# Designing a minibinder against bacterial Hsp20

How do you cover a greasy surface that is bordered by charges? This site on the bacterial heat shock protein Hsp20 sets a helical stretch rich in isoleucine and leucine beside β-strands, with lysines and glutamates scattered around them. A binder must shield the hydrocarbon without stranding polar groups away from water.

Target sequence: MEDFDPANKIVLVHGIISDKIGKLIDYSEKMKRSISETSIPLMDIIDTGENLEIFAELPGVKLDDFNVLLYEEYLIIEGNKIADKPDCKVTFFRMERTFTPFRRIVRLPHEVDESDISAKLKDGVLIIKIKRK

Starting binder, 89 residues with three helices: MKYDELKDQVKEIYKKAEKVIQKNSSLKVLKEMKKEVEELIEELKKIRPIGPPEGNGFSKLLRAAISGFELIVEILDIMIEYKEEEEKQ

A model of the two together, with the target as the first chain:
Amino acid sequence: MEDFDPANKIVLVHGIISDKIGKLIDYSEKMKRSISETSIPLMDIIDTGENLEIFAELPGVKLDDFNVLLYEEYLIIEGNKIADKPDCKVTFFRMERTFTPFRRIVRLPHEVDESDISAKLKDGVLIIKIKRK
Amino acid sequence: MKYDELKDQVKEIYKKAEKVIQKNSSLKVLKEMKKEVEELIEELKKIRPIGPPEGNGFSKLLRAAISGFELIVEILDIMIEYKEEEEKQ
């Protein structure tokens, strides 16, 4: 009689699986605080004839602080602008900058080639270009 | 939004698969679980990160999670094969 011993195989692989999947779960839970589309970043969307182009204002946001995702006909810009913490004791005289999670959603028209999308961050502006068919 | 539902499904499917494996579930339950995990993998593959060609933070997380679910399918396949041999006796 052969015994399948799932405990040994589970122990060897469970830590790997848990780590791999858990990081995506943690990311997803962080983004649940942005349960709907936010008012920022402010953006323009234009059609140049050759491209659909999106210009999103993300001042002070680093490449590691947001993601651009394509899922079905939706282009999703999501992330979190986190304030630098002072190294010392400080007094705040005015605090107007926004440091909140953000999420914007763009429904792509059928006239674009979803296989030809580029994105770059320049001077605090995220520029996304999607080639037209 | 279907993208948000997909994110919730990642946690739900992982927990379900873990329980199904730990209980050494029946052949029917194993096959159903495998189908659910495979469907999740195909939906996750529809998420296309846009940006630097090298894996960024999210692109790496997504690829790792897909790899993790593919390992779950391998475990389920082994368990299914073992139970199919038991039923031939």

Every structure and binding outcome here comes from computation, not from experiment. Each variant is made from the best design so far, called the template, and compared with it. Mutations always refer to the binder.

## P49->N + G68->D

Loop residue P49 rests on target L69, while G68 in helix 3 only grazes target I17, K20 and I21. Does this pair raise, lower or preserve predicted binding?

It lowers it. N49 adds a hydrogen bond to target N67, and D68 presses against all three of the glycine's neighbors. Crowding a carboxylate against two isoleucines may cost more than the new bond returns.

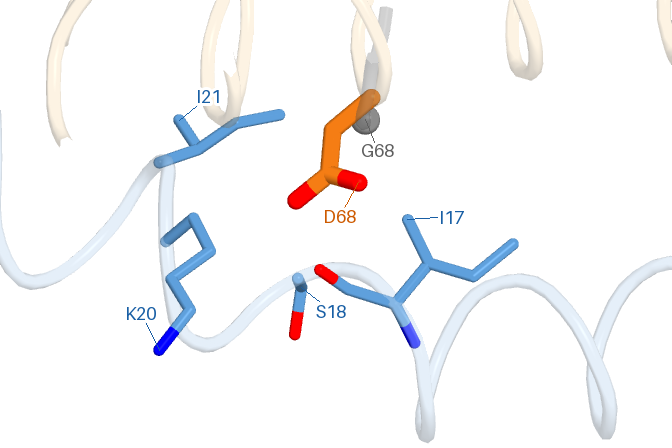
G68->D beside target I17, S18, K20 and I21, with the old side chain gray, the new one orange and target residues blue. These views use one predicted model apiece and draw its polar contacts as dashes; some don't hold up in repeat predictions, and the text doesn't count them.

## L44->V + I50->K

L44 in helix 2 brushes target L24. Loop residue I50 pairs its backbone with target V68 and contacts V68, I117 and S118. Can this variant out-bind the template in the model?

No, it falls far short, with no reliable complex predicted. Lysine probably suits that greasy niche poorly, though shrinking L44 could also unsettle the binder.

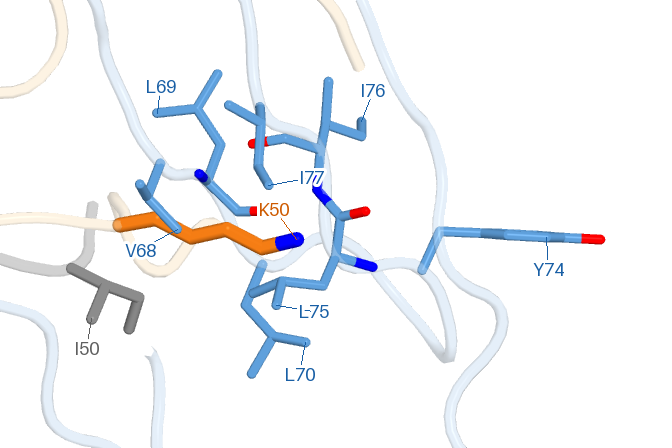
I50->K overlaid on the template's pose, near target V68, L69, L70 and I76.

## Y14->F + L61->M + A64->G

Y14 in helix 1 lies against target I17 and I21. In helix 3, L61 meets target K23 and Y27, and A64 meets K20. Say we engineer in all three mutations: gain, loss or no real change in predicted binding?

Gain, and this variant becomes the template. F14 adds target S18 to its contacts, M61 adds L24, and G64 all but releases K20. Dropping a hydroxyl beside isoleucines and supplying a flexible hydrophobic chain could both help, but the credit is shared.

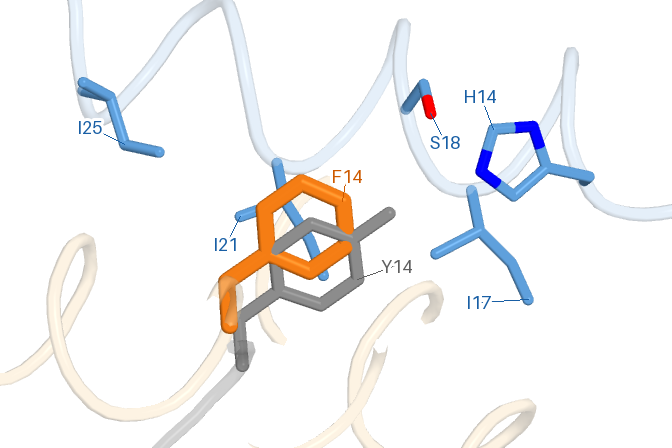
Y14->F with target H14, I17, S18, I21 and I25.

## K11->R + K46->G + L62->F

K11 in helix 1 touches target I25 and forms a salt bridge with E29. K46 in helix 2 leans on target Y71, and L62 in helix 3 skims L24. Do these mutations cost us any predicted binding?

Yes, a great deal, and the model cannot place the binder confidently. Arginine keeps the charge, so a helix-weakening glycine or a bulky phenylalanine seems the likelier cause.

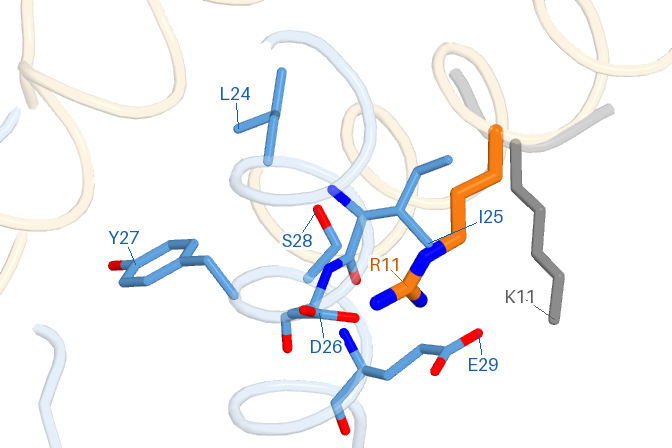
K11->R overlaid on the template's pose, near target I25, S28 and E29.

## V10->A + F14->G + E18->F

Along helix 1, V10 touches target L24, F14 covers I17, S18 and I21, and E18 hydrogen-bonds to H14. Does this variant improve predicted binding?

No, it is a regression. A10 and G14 hold no steady contact, while F18 settles against target I10, H14 and I17. The new ring apparently cannot repay the loss of two hydrophobic contact points and a hydrogen bond.

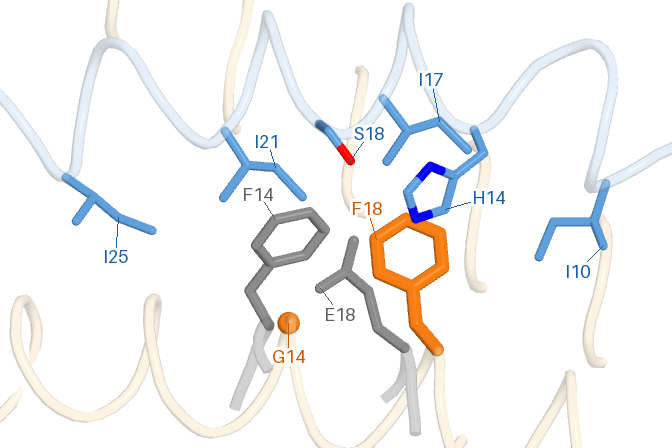
E18->F and F14->G with target I10, H14, I17 and I21.

## I50->P + I78->M

I50 lies along target V68, backbone to backbone, and I78 in helix 3 touches target F4. Will these mutations raise, lower or preserve modelled binding?

They lower it sharply, leaving no trustworthy pose. Proline has no amide hydrogen to donate, so it may break the pairing with the target strand, although M78 is not tested alone.

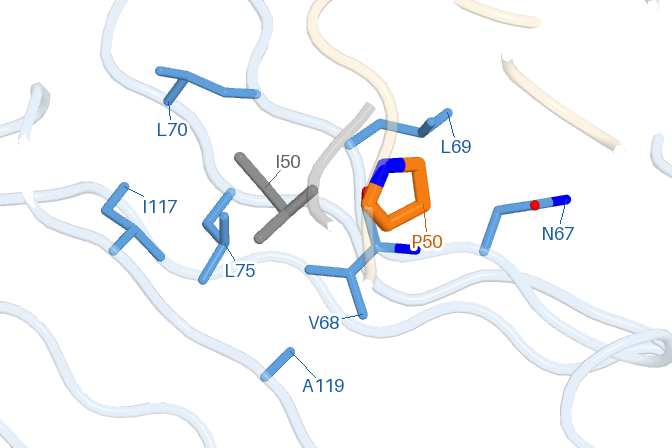
I50->P overlaid on the template's pose, near target V68, L70, I117 and A119.

## E43->S + L44->K

In helix 2, E43 hydrogen-bonds to target Y71, and L44 has only a glancing contact with L24. Is this variant predicted to out-bind the template?

No, it trails far behind, and its placement is uncertain. Serine may be too short to reach the tyrosine. Since L44 offers the target so little, it may chiefly support the binder's own core, where a charge would be costly.

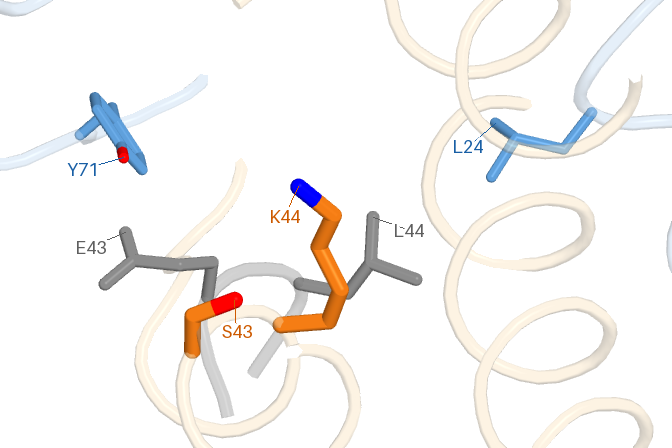
E43->S and L44->K overlaid on the template's pose, with target L24 and Y71.

## L44->Y + M61->I + A65->I

L44, M61 and A65 all face target L24, the first only faintly, and M61 also reaches K23 and Y27. Suppose we make all three mutations: does computed binding gain, lose or stay put?

It loses heavily, and no convincing complex emerges. A large ring and two β-branched side chains may overcrowd the space around that leucine.

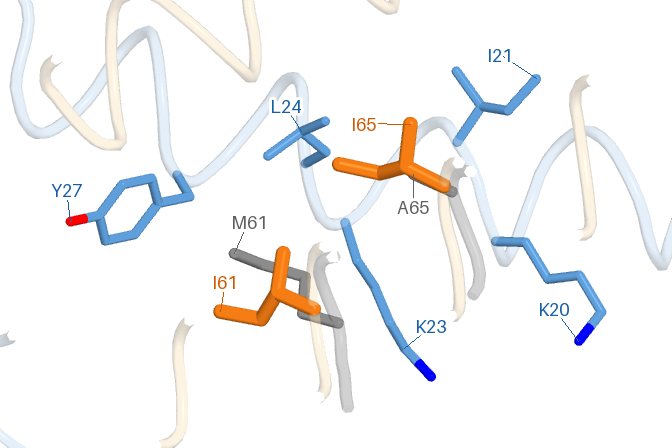
M61->I and A65->I overlaid on the template's pose, near target K23, L24 and Y27.

## E18->V + F58->P

E18 hydrogen-bonds to target H14, and F58 in helix 3 spans target Y27, N67 and L69. Does this pair cost anything in predicted binding?

Yes, much is lost, along with any dependable pose. Valine cannot make the side-chain hydrogen bond, and proline removes a ring that bridges the target's helix and strand. Either could matter.

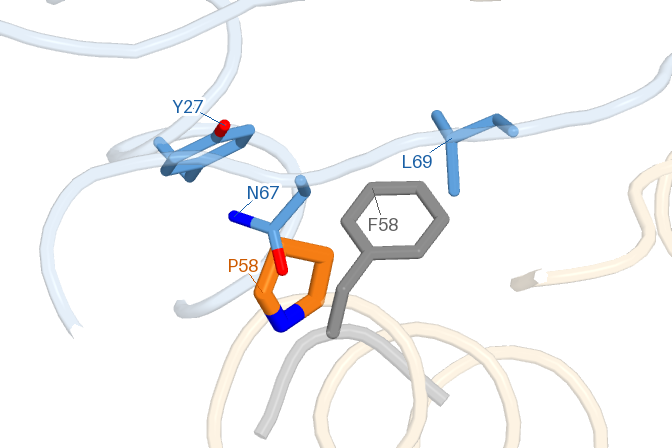
F58->P with target Y27, N67 and L69.

## P53->S + I78->E

Loop residue P53 has no lasting contact, and I78 touches target F4. Is this variant an improvement in modelled binding?

Yes, and both mutations enter the template. S53 hydrogen-bonds to the backbone of target V68. The binder's E78 keeps the F4 contact and forms a salt bridge with target K9, while its P52 now meets target A119. Both new polar groups find partners, which plausibly explains the gain.

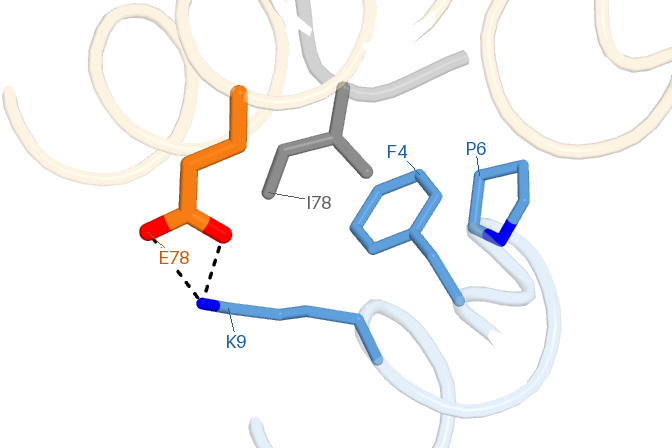
I78->E with target F4, P6 and K9.

## I21->T + R48->Y + F58->G

The binder's I21, in helix 1, touches target I10. Loop residue R48 pairs backbones with target L70 and hydrogen-bonds to the backbone of E114, while F58 covers Y27, N67 and L69. Is binding predicted to rise, fall or hold?

It falls steeply. T21 hardly reaches target I10, and Y48 keeps the L70 pairing but loses the bond to E114. G58 offers only a backbone hydrogen bond to target N67. Losing the ring at 58 is a likely contributor, as with proline.

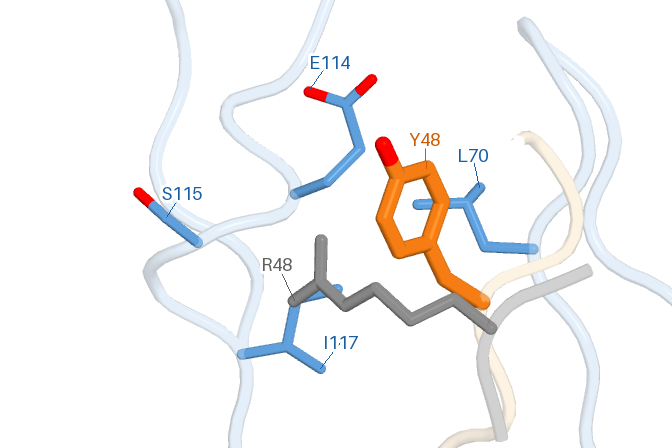
R48->Y with target L70, E114, S115 and I117.

## K11->R + I47->R + E78->L

K11 pairs with target E29, loop residue I47 nestles against target L69 and Y71, and the binder's E78 pairs with target K9. Can this variant beat the template's predicted binding?

No, it falls well short, and the model finds no firm placement. R47 brings charge to a hydrophobic patch and L78 cannot form a salt bridge. Both are plausible causes, though R11 is not cleared.

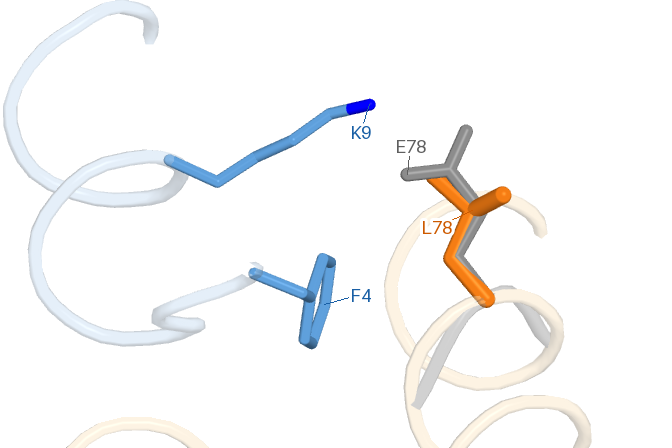
E78->L overlaid on the template's pose, with target F4 and K9.

## V10->I + M61->E

V10 touches target L24, and M61 lies across K23, L24 and Y27. Say we build in both mutations: predicted gain, loss or no real change?

No real change, so the template stays. I10 extends to target I25, while E61 keeps only K23. Extra packing at one position may offset lost packing at the other.

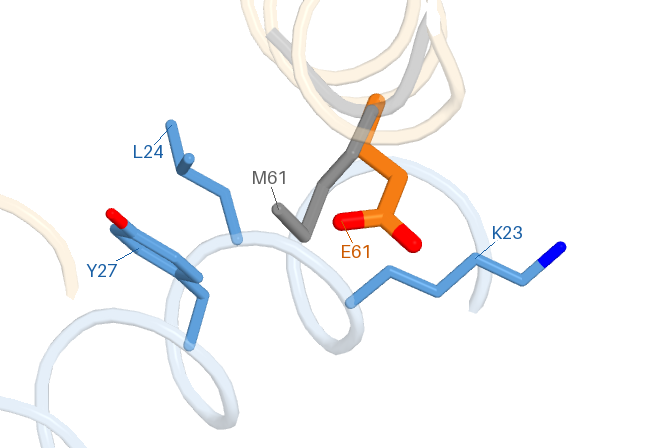
M61->E with target K23, L24 and Y27.

## K11->Y + F69->Y

K11 contacts target I25 and E29, and F69 in helix 3 touches target I21. Do two tyrosines cost us any computed binding?

No, binding holds about level, and the template is unchanged. Y11 keeps target I25 without the salt bridge, and Y69 keeps target I21. The bridge to E29 therefore looks dispensable.

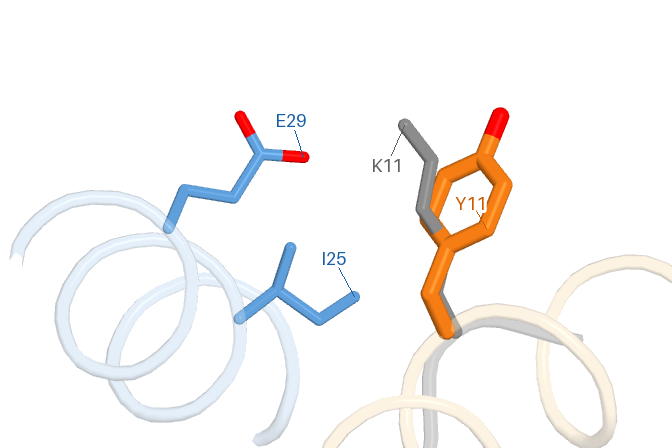
K11->Y with target I25 and E29.

## N56->T + A65->F

Loop residue N56 hydrogen-bonds to target N67, and A65 sits against L24. Does this variant bring an improvement in predicted binding?

No, it is a step back. T56 loses the hydrogen bond. F65 spreads over target K20, I21 and L24, but the binder's D8 loses its salt bridge to target K32. The larger ring may nudge the helices out of position.

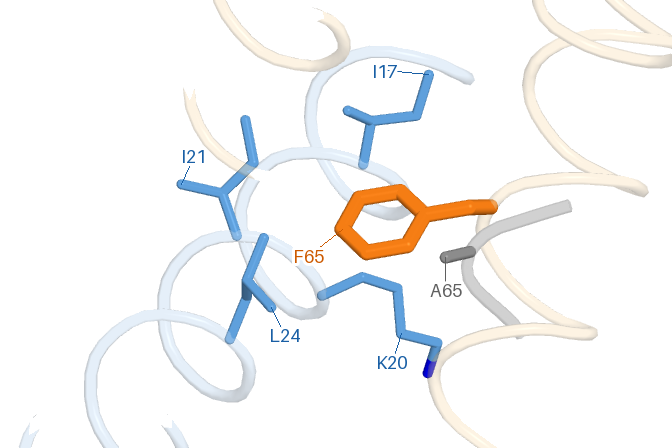
A65->F with target I17, K20, I21 and L24.

## L6->K + K11->E + A65->S

L6 in helix 1 touches target Y71, K11 pairs with E29, and A65 meets L24. Do these mutations raise, lower or preserve expected binding?

They lower it. K6 scarcely contacts the tyrosine, and E11 puts a negative charge near target E29, probably a greater penalty than merely removing the bridge. S65 hydrogen-bonds to the backbone of target K20, apparently without compensating.

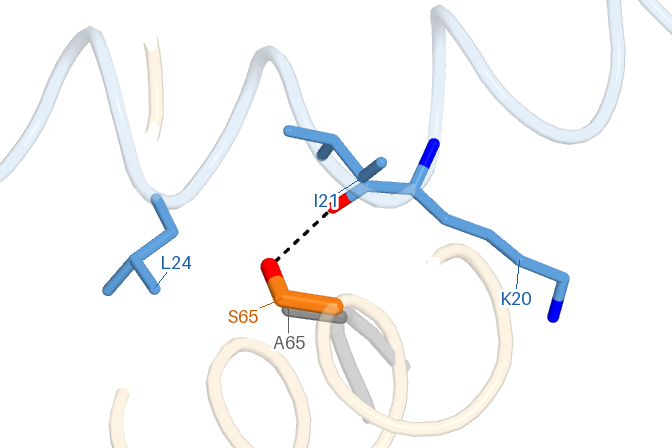
A65->S with target K20, I21 and L24.

## K46->N + G68->F + L71->V

K46 touches target Y71 and now forms a salt bridge with E72. In helix 3, G68 sits just off the target helix, and L71 touches target I17. Can this variant out-bind the template in the prediction?

No, it falls short. N46 loses the bridge and V71 loses steady contact. F68 meets target I17 and I21, but the binder's I72 comes away from I17. As with aspartate, a side chain at 68 may wedge the helices apart.

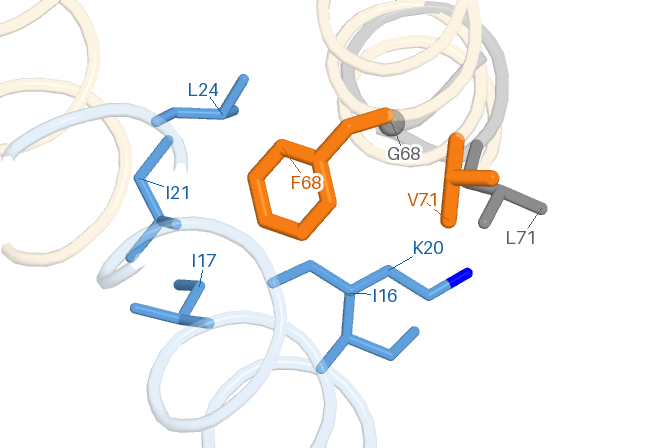
G68->F and L71->V with target I17, K20, I21 and L24.

## M1->L + K11->Y

M1, at the binder's tip, touches target Y74, I76 and I105, while K11 meets I25 and E29. Suppose we introduce this pair: gain, loss or no real change in modelled binding?

No real change, and neither mutation is kept. L1 retains only target Y74, and Y11 again keeps I25 alone. The tip's contacts seem to matter little.

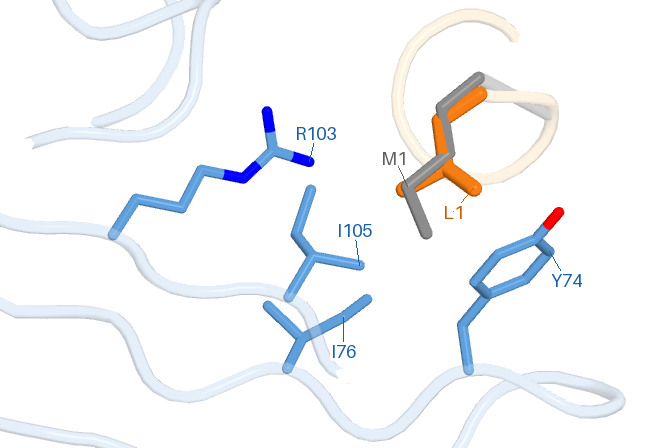
M1->L with target Y74, I76, R103 and I105.

## K7->M + R48->K

K7 in helix 1 touches target S28 and lies near the like charge of R103. R48 contacts target L70 and hydrogen-bonds to the backbones of L70 and E114. Do these mutations cost any predicted binding?

No, binding gains, and both are carried forward. M7 removes the like-charge pairing and reaches target L24 as well as S28. K48 preserves both hydrogen bonds and touches target I117. Less repulsion and more hydrophobic contact probably help, though neither mutation is isolated.

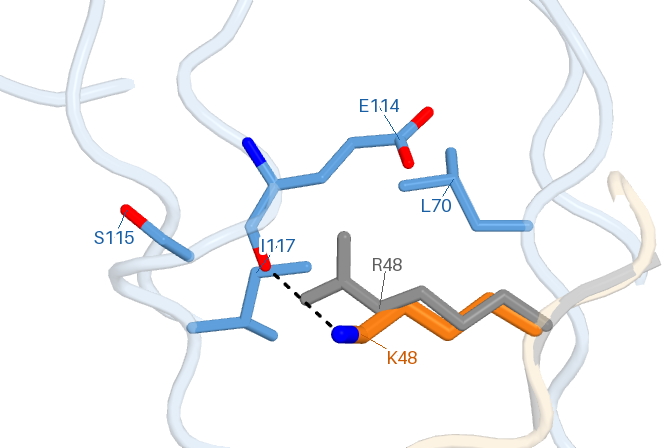
R48->K with target L70, E114, S115 and I117.

## What this target wants from a binder

That last variant is the best overall. It carries K7->M + Y14->F + R48->K + P53->S + L61->M + A64->G + I78->E, has a confidently modelled interface, and is predicted to bind far better than the start.

Final sequence: MKYDELMDQVKEIFKKAEKVIQKNSSLKVLKEMKKEVEELIEELKKIKPIGPSEGNGFSKMLRGAISGFELIVEILDEMIEYKEEEEKQ

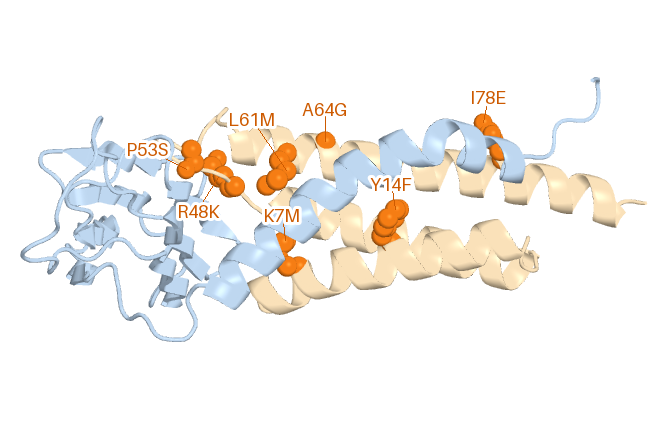
The final complex, with the target pale blue, the binder pale orange and side chains that differ from the start as orange spheres.

Every variant combines mutations, so lessons about single positions are inferences. The predictions favor hydrophobic cover for target I17, I21, L24 and I25, supplied by binder M7, V10, F14, M61 and L71, with the aromatic F58 bridging helix and strand. They also favor a loop that pairs its backbone with target V68 and L70, keeping isoleucine at binder positions 47 and 50.

Polar groups fare best with a partner: binder E78 with target K9, S53 with the V68 backbone, N56 with N67, and a long basic side chain at 48 with the E114 backbone. Binder positions 1 and 11 allow some variation.

The predictions argue against replacing binder L44, enlarging A65 or G68, placing proline at 50 or 58, putting charge into hydrophobic contacts such as 47 and 50, and setting like charges opposite target E29 or R103.